# Reshaping an antibody Fv against fluoroacetyl-CoA thioesterase

The target is a fluoroacetyl-CoA thioesterase from Eubacteriales, and the sequence used may be one domain of the protein. The binding site lies mostly on β-strands, where acidic and basic side chains sit beside a hydrophobic patch.

Target sequence: MDFGIKEGIKNTMEFTVTHADTADAAGNKGINVLASPVMICWIEQTCLKAVLPLLPEGYDTVGTSFNFLHLAATPVGQKVRVEAELTEVVKGKMLTFEVKVYDEKGKICKGTHGRAVVNREQFFGNL

The binder is an antibody Fv, which starts as: VH: EVKLEESGGGLVQPGRSMKLSCVASGFTFSKRYMNWVRQSPEKGLEWIAQIRSKSMDYETYYSDSVKGRFTISRDDSKSSVYLQMKNLRSEDMGIYYCTWRGERILNWGQGTSVTVSS VL: DVVMTQTPLSLPVSLGDQASISCRSSQSLEAFEGIYLLHWYLQKPGQSPKLLIHRASDRASGVPDRFSGSGSGTDFTLKISRVEAEDLGVYFCSQGAQFPPTFGGGTKLELK

The two are predicted to dock like this:
Amino acid sequence: MDFGIKEGIKNTMEFTVTHADTADAAGNKGINVLASPVMICWIEQTCLKAVLPLLPEGYDTVGTSFNFLHLAATPVGQKVRVEAELTEVVKGKMLTFEVKVYDEKGKICKGTHGRAVVNREQFFGNL
Amino acid sequence: EVKLEESGGGLVQPGRSMKLSCVASGFTFSKRYMNWVRQSPEKGLEWIAQIRSKSMDYETYYSDSVKGRFTISRDDSKSSVYLQMKNLRSEDMGIYYCTWRGERILNWGQGTSVTVSS
Amino acid sequence: DVVMTQTPLSLPVSLGDQASISCRSSQSLEAFEGIYLLHWYLQKPGQSPKLLIHRASDRASGVPDRFSGSGSGTDFTLKISRVEAEDLGVYFCSQGAQFPPTFGGGTKLELK
Repeated sequence: MDFGIKEGIKNTMEFTVTHADTADAAGNKGINVLASPVMICWIEQTCLKAVLPLLPEGYDTVGTSFNFLHLAATPVGQKVRVEAELTEVVKGKMLTFEVKVYDEKGKICKGTHGRAVVNREQFFGNL
Repeated sequence: EVKLEESGGGLVQPGRSMKLSCVASGFTFSKRYMNWVRQSPEKGLEWIAQIRSKSMDYETYYSDSVKGRFTISRDDSKSSVYLQMKNLRSEDMGIYYCTWRGERILNWGQGTSVTVSS
Repeated sequence: DVVMTQTPLSLPVSLGDQASISCRSSQSLEAFEGIYLLHWYLQKPGQSPKLLIHRASDRASGVPDRFSGSGSGTDFTLKISRVEAEDLGVYFCSQGAQFPPTFGGGTKLELK
């Protein structure tokens, strides 16, 4: 079933790096810059929110693939902008986003992110 | 209607160069990753090169068999992709298809024939 | 790269015969929960490949229902229930699960 999810959908979100978002906080002691896993979480949120308004109640998306280069370090206190564009849809279900991430100095990440549309009841019932 | 029209093939001597072109229509060319795939009797269908969109900085990728010898490029204003082939070998002989990928499925042109003969 | 192994290499038939072509991949082509990125193309003489079946079992637009695809994981089959003259040519499987795309070696469907 197709919910009108089509290529070209975009979303942008902004985040500010806090100490809790750092590699130091994630266990890489002394590395007080944005942790890659946290940036990936922000990417997932940006992609999810790009399509969630099109989904009927009981549907969501789950992450399926991550292919990113984390190109630069970002200190605590800087703003980070995540830009996502839906570039491929397979069977109205498998979604591929192109993603770029910027801090105040420039591009810090690029790559692609995959998500799949799921019915929550069916998805959790199969666990 | 999606159309991909390859040109520039023909007869070429080993060690020489040739440039293939492909003109596209019927889709948003500038947002697509474009590819070359070749078909030869020895290797069958073989992916050769990809060039990504402007949003991905026009990044290029090559199969090991052509890396260093072939260069893929594009001109979005002309909806065109190119394959510059240098130092051609007999194993490069075949039909070259321009392709793009939608829904993880390749869309193919009609192909242009490259014959490498002394 | 994902290796695609296709059998048979040649399949001589009479018109009206059933035909079956096998494709095996070196690793699973499952992208997500029952979606397999395995595709079938037909290349008629002098033409480029044309999509027949995508995602293992879904017929492309305009493809007659005598063509059917099946399989999962690493093992896939294309069947033709009654071969017609327009079906002759070379059949290729390909995978879209991992970059770069890779292809089976082809099966030539030809008259006896």

Binder residues carry H: or L: for the heavy or light chain, and residues without a prefix belong to the target. Numbering runs sequentially along each chain rather than following an antibody scheme. Each step makes its swaps on the baseline, the best design so far. All structures are modeled, and every binding verdict is a prediction from a computed interface score, not a measurement.

## Step 1. CDR-H1 and CDR-H2

H:p.Arg32His/H:p.Met56Gln is predicted to bind far more weakly than the starting design. In that baseline, H:Arg32 forms a salt bridge with Glu7 and a hydrogen bond to the Thr87 backbone, while H:Met56 rests against Glu98 and Gly111. Histidine is shorter and mostly neutral, and glutamine makes a greasy contact polar. Either could be costly, but the variant has no reliable pose to inspect.

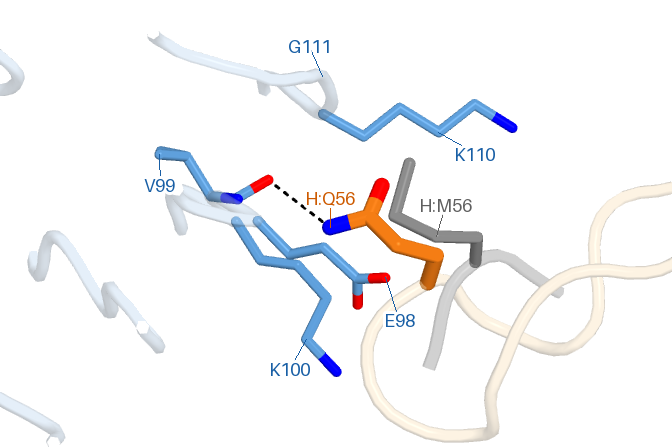
H:p.Met56Gln beside Glu98, Lys100 and Gly111, with the old side chain in gray, the new one in orange and target residues in blue. These views use one predicted model apiece and draw its polar contacts as dashes; the text follows the consensus of the predictions, so the two can differ.

## Step 2. CDR-H3

H:p.Arg101Lys is far less likely to bind, by the model. The arginine pairs with Glu88, and the lysine variant cannot be placed with confidence. The charge is conserved, so what is missed may be the reach or flat shape of the guanidinium group, whether at the target or within the loop itself.

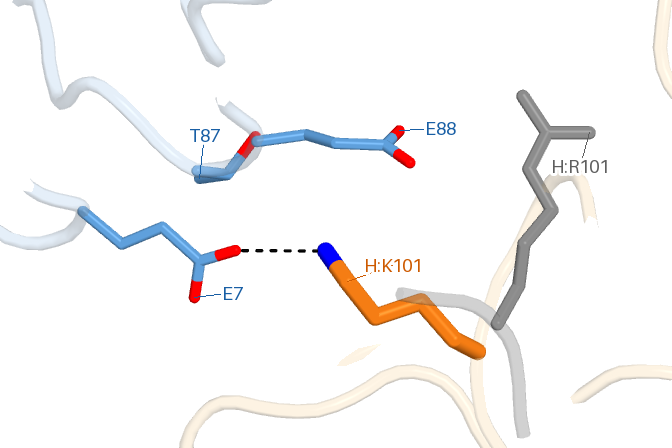
H:p.Arg101Lys with Glu7, Thr87 and Glu88.

## Step 3. CDR-H2 and CDR-L1

H:p.Ser55Glu/L:p.Phe32Leu is markedly inferior by the score. H:Ser55 hydrogen-bonds to Glu98, so a glutamate here would set one acid against another. L:Phe32 covers a patch made of Val62, Thr64, Lys93, Ala116 and Val118, and leucine offers less surface to do so. Both are plausible liabilities, and no dependable pose emerges.

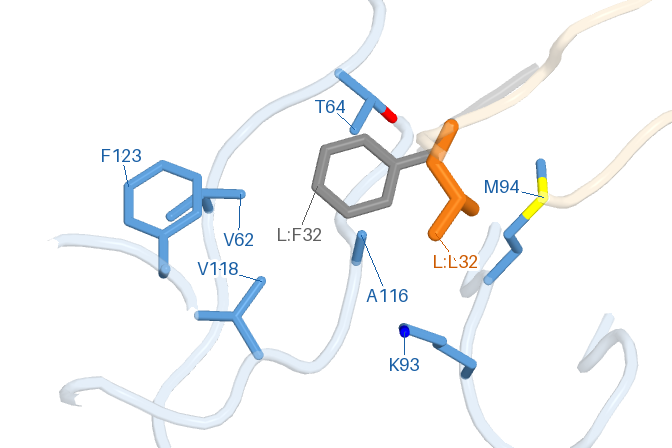
L:p.Phe32Leu laid onto the earlier design's pose, among Val62, Thr64, Lys93, Met94, Ala116 and Val118.

## Step 4. CDR-H1 and CDR-H2

With H:p.Tyr33Trp/H:p.Asp57Tyr, predicted binding is much weaker. H:Tyr33 both lies against Glu98 and hydrogen-bonds to it, and H:Asp57 forms salt bridges with Lys107 and Lys110. Tryptophan adds bulk and lacks the hydroxyl, while tyrosine removes the charge facing those lysines. The variant's placement is uncertain, and the two effects cannot be separated.

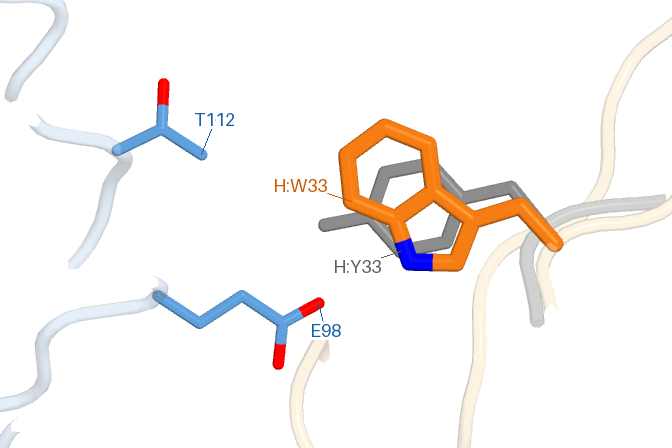
H:p.Tyr33Trp laid onto the earlier design's pose, next to Glu98 and Thr112.

## Step 5. CDR-H2 and CDR-H3

The model rates H:p.Ser53Gly/H:p.Glu103Leu much less likely to bind. H:Ser53 is another hydrogen-bond partner of Glu98, and glycine removes its hydroxyl and may loosen the loop. H:Glu103 contacts Glu88 through a backbone hydrogen bond, which leucine could in principle keep. With no trustworthy pose, the cause stays open.

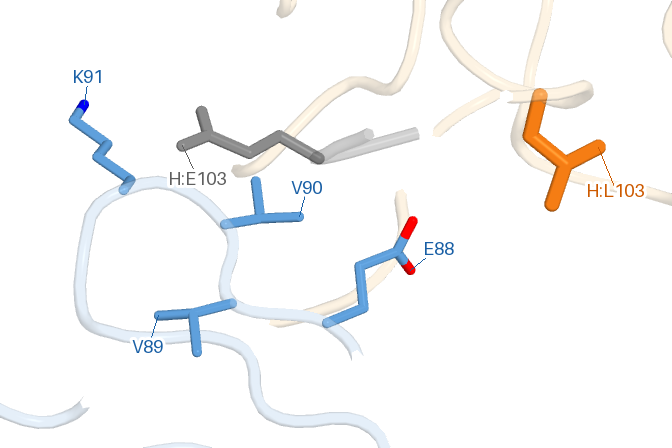
H:p.Glu103Leu laid onto the earlier design's pose, along Glu88, Val89, Val90 and Lys91.

## Step 6. CDR-L1

L:p.Phe32Ser is predicted to bind far more weakly. A small polar side chain replaces the ring that covers Val62, Ala116, Val118 and their neighbors, and the model no longer settles on a pose. Because this swap stands alone, it is good evidence that the phenylalanine matters, probably as a hydrophobic anchor.

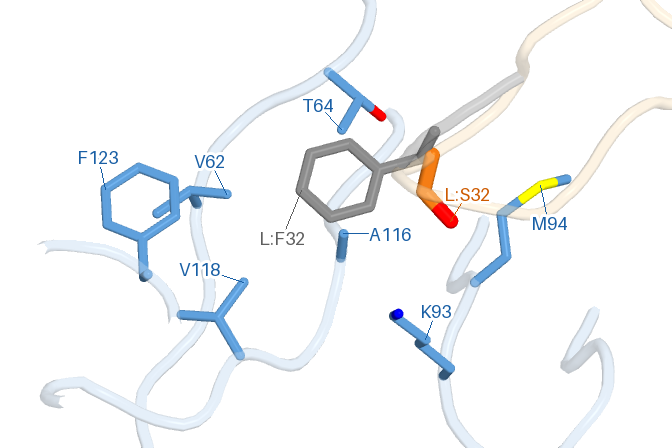
L:p.Phe32Ser with Val62, Thr64, Ala116, Val118 and Phe123.

## Step 7. CDR-H2 and CDR-L1

By the score, H:p.Glu59Tyr/L:p.Ile35Phe is far inferior. H:Glu59 forms a salt bridge with Lys110, which tyrosine cannot make. L:Ile35 fits against Lys93 and Met94, where a rigid ring might be too large. These remain guesses, since the variant does not dock convincingly.

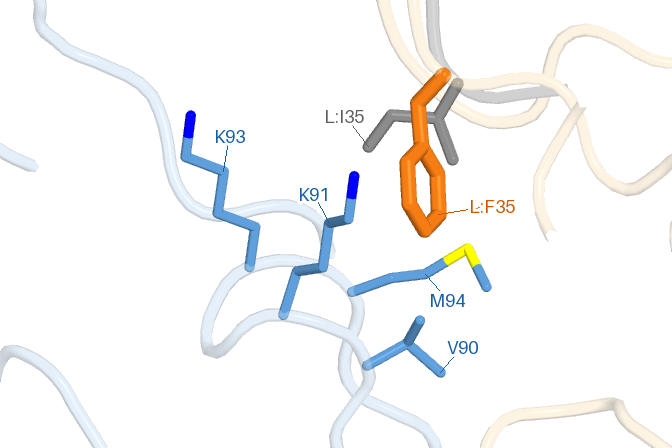
L:p.Ile35Phe near Val90, Lys91, Lys93 and Met94.

## Step 8. CDR-H1 and CDR-H2

H:p.Arg32Lys/H:p.Ser53Asn is predicted to bind more tightly and replaces the starting design as the baseline. H:Lys32 keeps the salt bridge with Glu7 but gives up arginine's hydrogen bond to the Thr87 backbone. H:Asn53 hydrogen-bonds to Glu98, as serine does. The contacts do not explain the gain, and neither swap can claim it alone. They do suggest that the bond to Thr87 is dispensable.

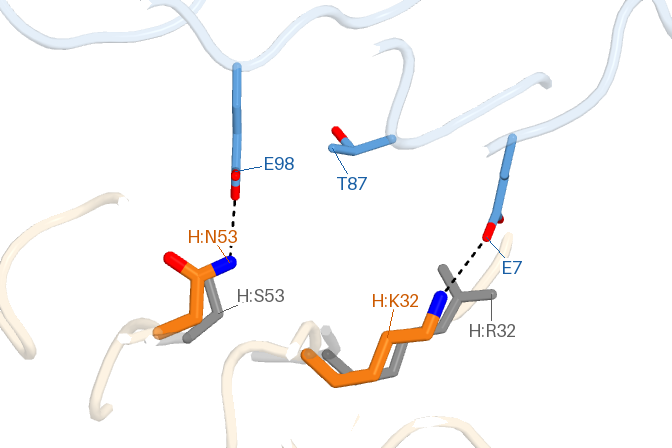
H:p.Arg32Lys/H:p.Ser53Asn with Glu7, Thr87 and Glu98.

## Step 9. CDR-H2

H:p.Glu59Asp is superior by the score and is carried forward. The salt bridge with Lys110 survives, and nearby H:Met56 picks up a contact with Lys100. Aspartate is one methylene shorter, so it may hold the same charge pair with less flexibility, or let the loop sit a little closer.

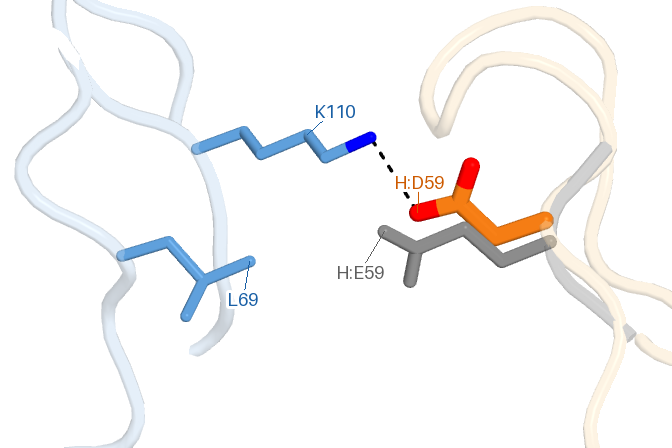
H:p.Glu59Asp beside Leu69 and Lys110.

## Step 10. CDR-L1 and CDR-L2

L:p.Ala31Gly/L:p.Arg55Phe is more likely to bind, by the model, and becomes the baseline. L:Arg55 touches Lys91 but also brings a positive charge close to it. Phenylalanine removes that repulsion and packs against both Val90 and Lys91. Meanwhile, L:Gly31 only grazes Met94, which the alanine rests on. The ring is the more persuasive explanation, although the swaps are not tested apart.

H:Arg101 also loses its salt bridge with Glu88 here. That bridge alone therefore seems insufficient to explain the result of step 2.

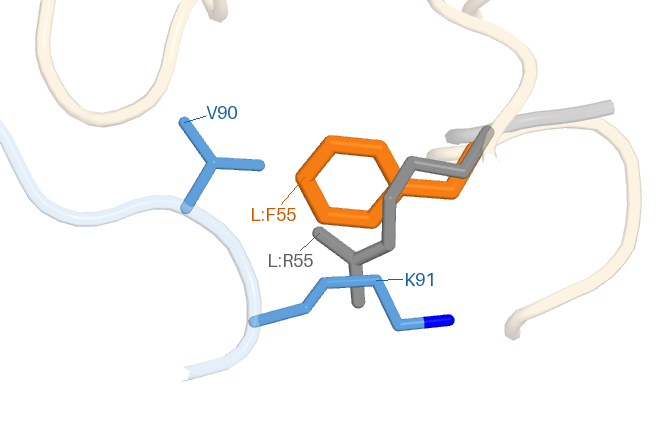
L:p.Arg55Phe with Val90 and Lys91.

## Step 11. CDR-H1

H:p.Lys32Arg/H:p.Tyr33Lys is predicted to bind more weakly, so the baseline stands. The restored arginine still pairs with Glu7. H:Lys33, though opposite in charge to Glu98, makes no persistent target contact, and the tyrosine's packing and hydrogen bond are gone. H:Arg52 gains a salt bridge with Glu98, but in CDR-H3 H:Glu103 loses its backbone bond to Glu88 and H:Arg104 its packing there. Losing the tyrosine is the likelier cause, though the reversion may contribute.

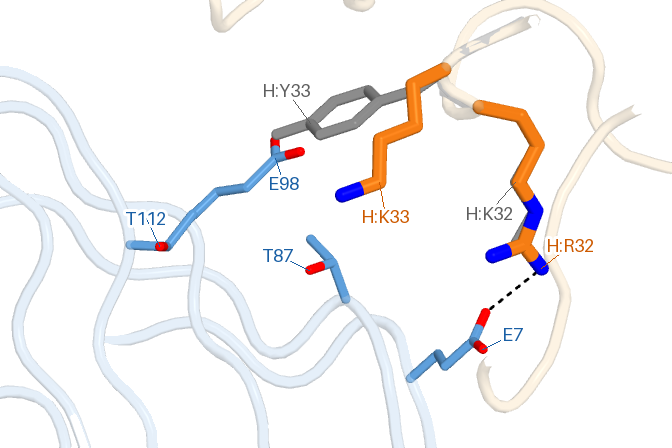
H:p.Lys32Arg/H:p.Tyr33Lys among Glu7, Thr87, Glu98 and Thr112.

## Step 12. CDR-H3 and CDR-L1

H:p.Glu103Asp/L:p.Phe32Leu is inferior to the baseline by the score. H:Asp103 lacks the backbone hydrogen bond to Glu88 and sits near the like charge of Glu7. L:Leu32 keeps Lys93, Met94 and Ala116 but no longer reaches Val62, Thr64 or Val118. Its neighbor L:Glu33 also loses a salt bridge that it makes with Lys93 in the baseline. Both swaps shed contacts, so either may be responsible.

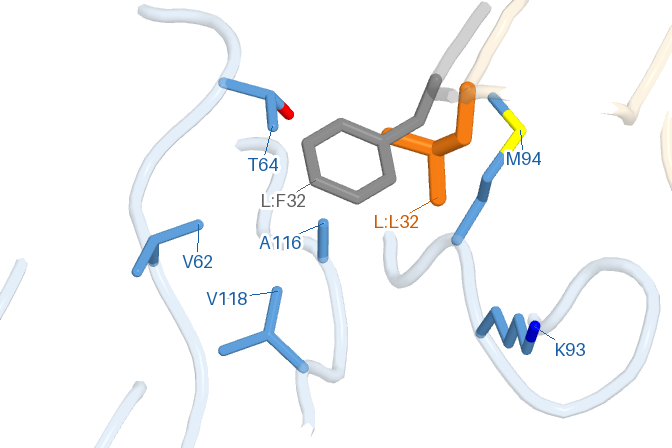
L:p.Phe32Leu with Val62, Thr64, Lys93, Met94, Ala116 and Val118.

## Step 13. CDR-H2

The model finds H:p.Asp59Pro less likely to bind. The salt bridge with Lys110 disappears, and proline has no lasting contact with the target. H:Met56 gains a backbone hydrogen bond to Lys110 and L:Glu33 packs against Lys93, but the H:Glu103 backbone bond and H:Arg104 packing at Glu88 are lost. The result fits a preference for an acid here, although proline may also distort the backbone.

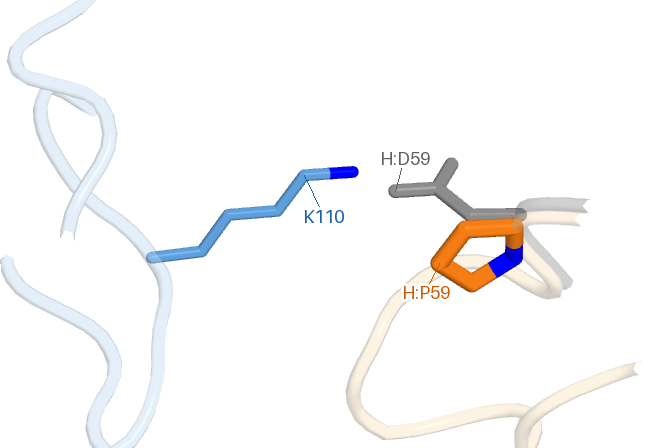
H:p.Asp59Pro next to Lys110.

## Step 14. CDR-H2 and CDR-L1

H:p.Asp59Glu/L:p.Phe32Met is predicted to bind far more weakly than the baseline. Glutamate still pairs with Lys110, but it undoes the swap favored in step 9. Methionine, like leucine, touches Lys93, Met94 and Ala116 while leaving Val62, Thr64 and Val118 uncovered. L:Glu33 trades its salt bridge with Lys93 for a hydrogen bond to Asn126, and L:Leu37 meets Met94. These new contacts apparently do not compensate, and both swaps probably share in the drop.

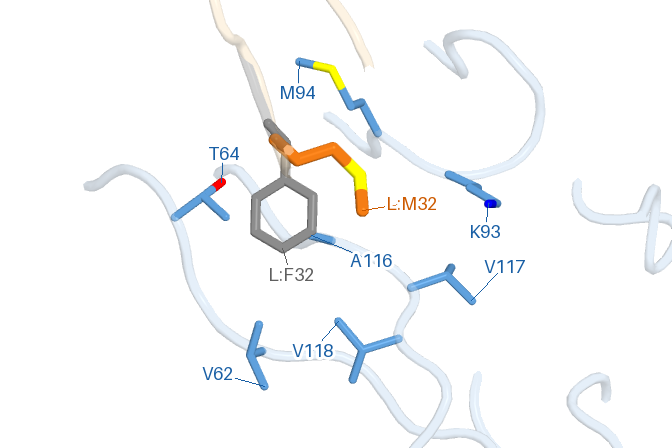
L:p.Phe32Met among Val62, Thr64, Lys93, Met94, Ala116 and Val118.

## The final design

The best design is the baseline from step 10, which carries H:p.Arg32Lys/H:p.Ser53Asn/H:p.Glu59Asp/L:p.Ala31Gly/L:p.Arg55Phe. It is far superior to the start by the score, and its interface is modeled with confidence.

Final sequence: VH: EVKLEESGGGLVQPGRSMKLSCVASGFTFSKKYMNWVRQSPEKGLEWIAQIRNKSMDYDTYYSDSVKGRFTISRDDSKSSVYLQMKNLRSEDMGIYYCTWRGERILNWGQGTSVTVSS VL: DVVMTQTPLSLPVSLGDQASISCRSSQSLEGFEGIYLLHWYLQKPGQSPKLLIHFASDRASGVPDRFSGSGSGTDFTLKISRVEAEDLGVYFCSQGAQFPPTFGGGTKLELK

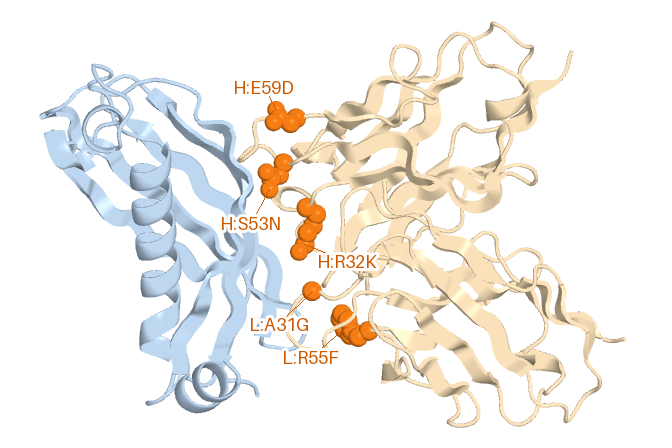
The whole final complex, with the target in pale blue, the binder in pale orange and the side chains that differ from the start as orange spheres.

## What this target wants

On the light chain, the predictions favor a broad aromatic ring over the patch around Val62, Ala116 and Val118. L:Phe32 supplies it, and every variant with serine, leucine or methionine there fares worse, though only serine is tested alone. L:Ile35 and L:Phe55 add nonpolar packing along Val90, Lys91, Lys93 and Met94, while L:Glu33 and L:Asp58 pair with Lys93 and Lys91, respectively.

On the heavy chain, they favor matched charges and hydrogen bonds. H:Lys31, H:Lys32 and H:Arg104 meet Glu85, Glu7 and Glu88, although H:Lys31 also lies near the like charge of Lys10. H:Tyr33, H:Asn53 and H:Ser55 surround Glu98 with neutral donors, and H:Met56 packs alongside. The Lys107 and Lys110 region suits acids at H:57 and H:59, with aspartate preferred to glutamate at H:59.

The predictions argue against shrinking L:Phe32, stripping the acids from CDR-H2, or placing like charges beside Lys91, Glu7 or Glu98, though much of that evidence comes from paired swaps. They also warn against assuming that a conserved charge makes a swap harmless, since arginine is strongly favored over lysine at H:101 in the starting design.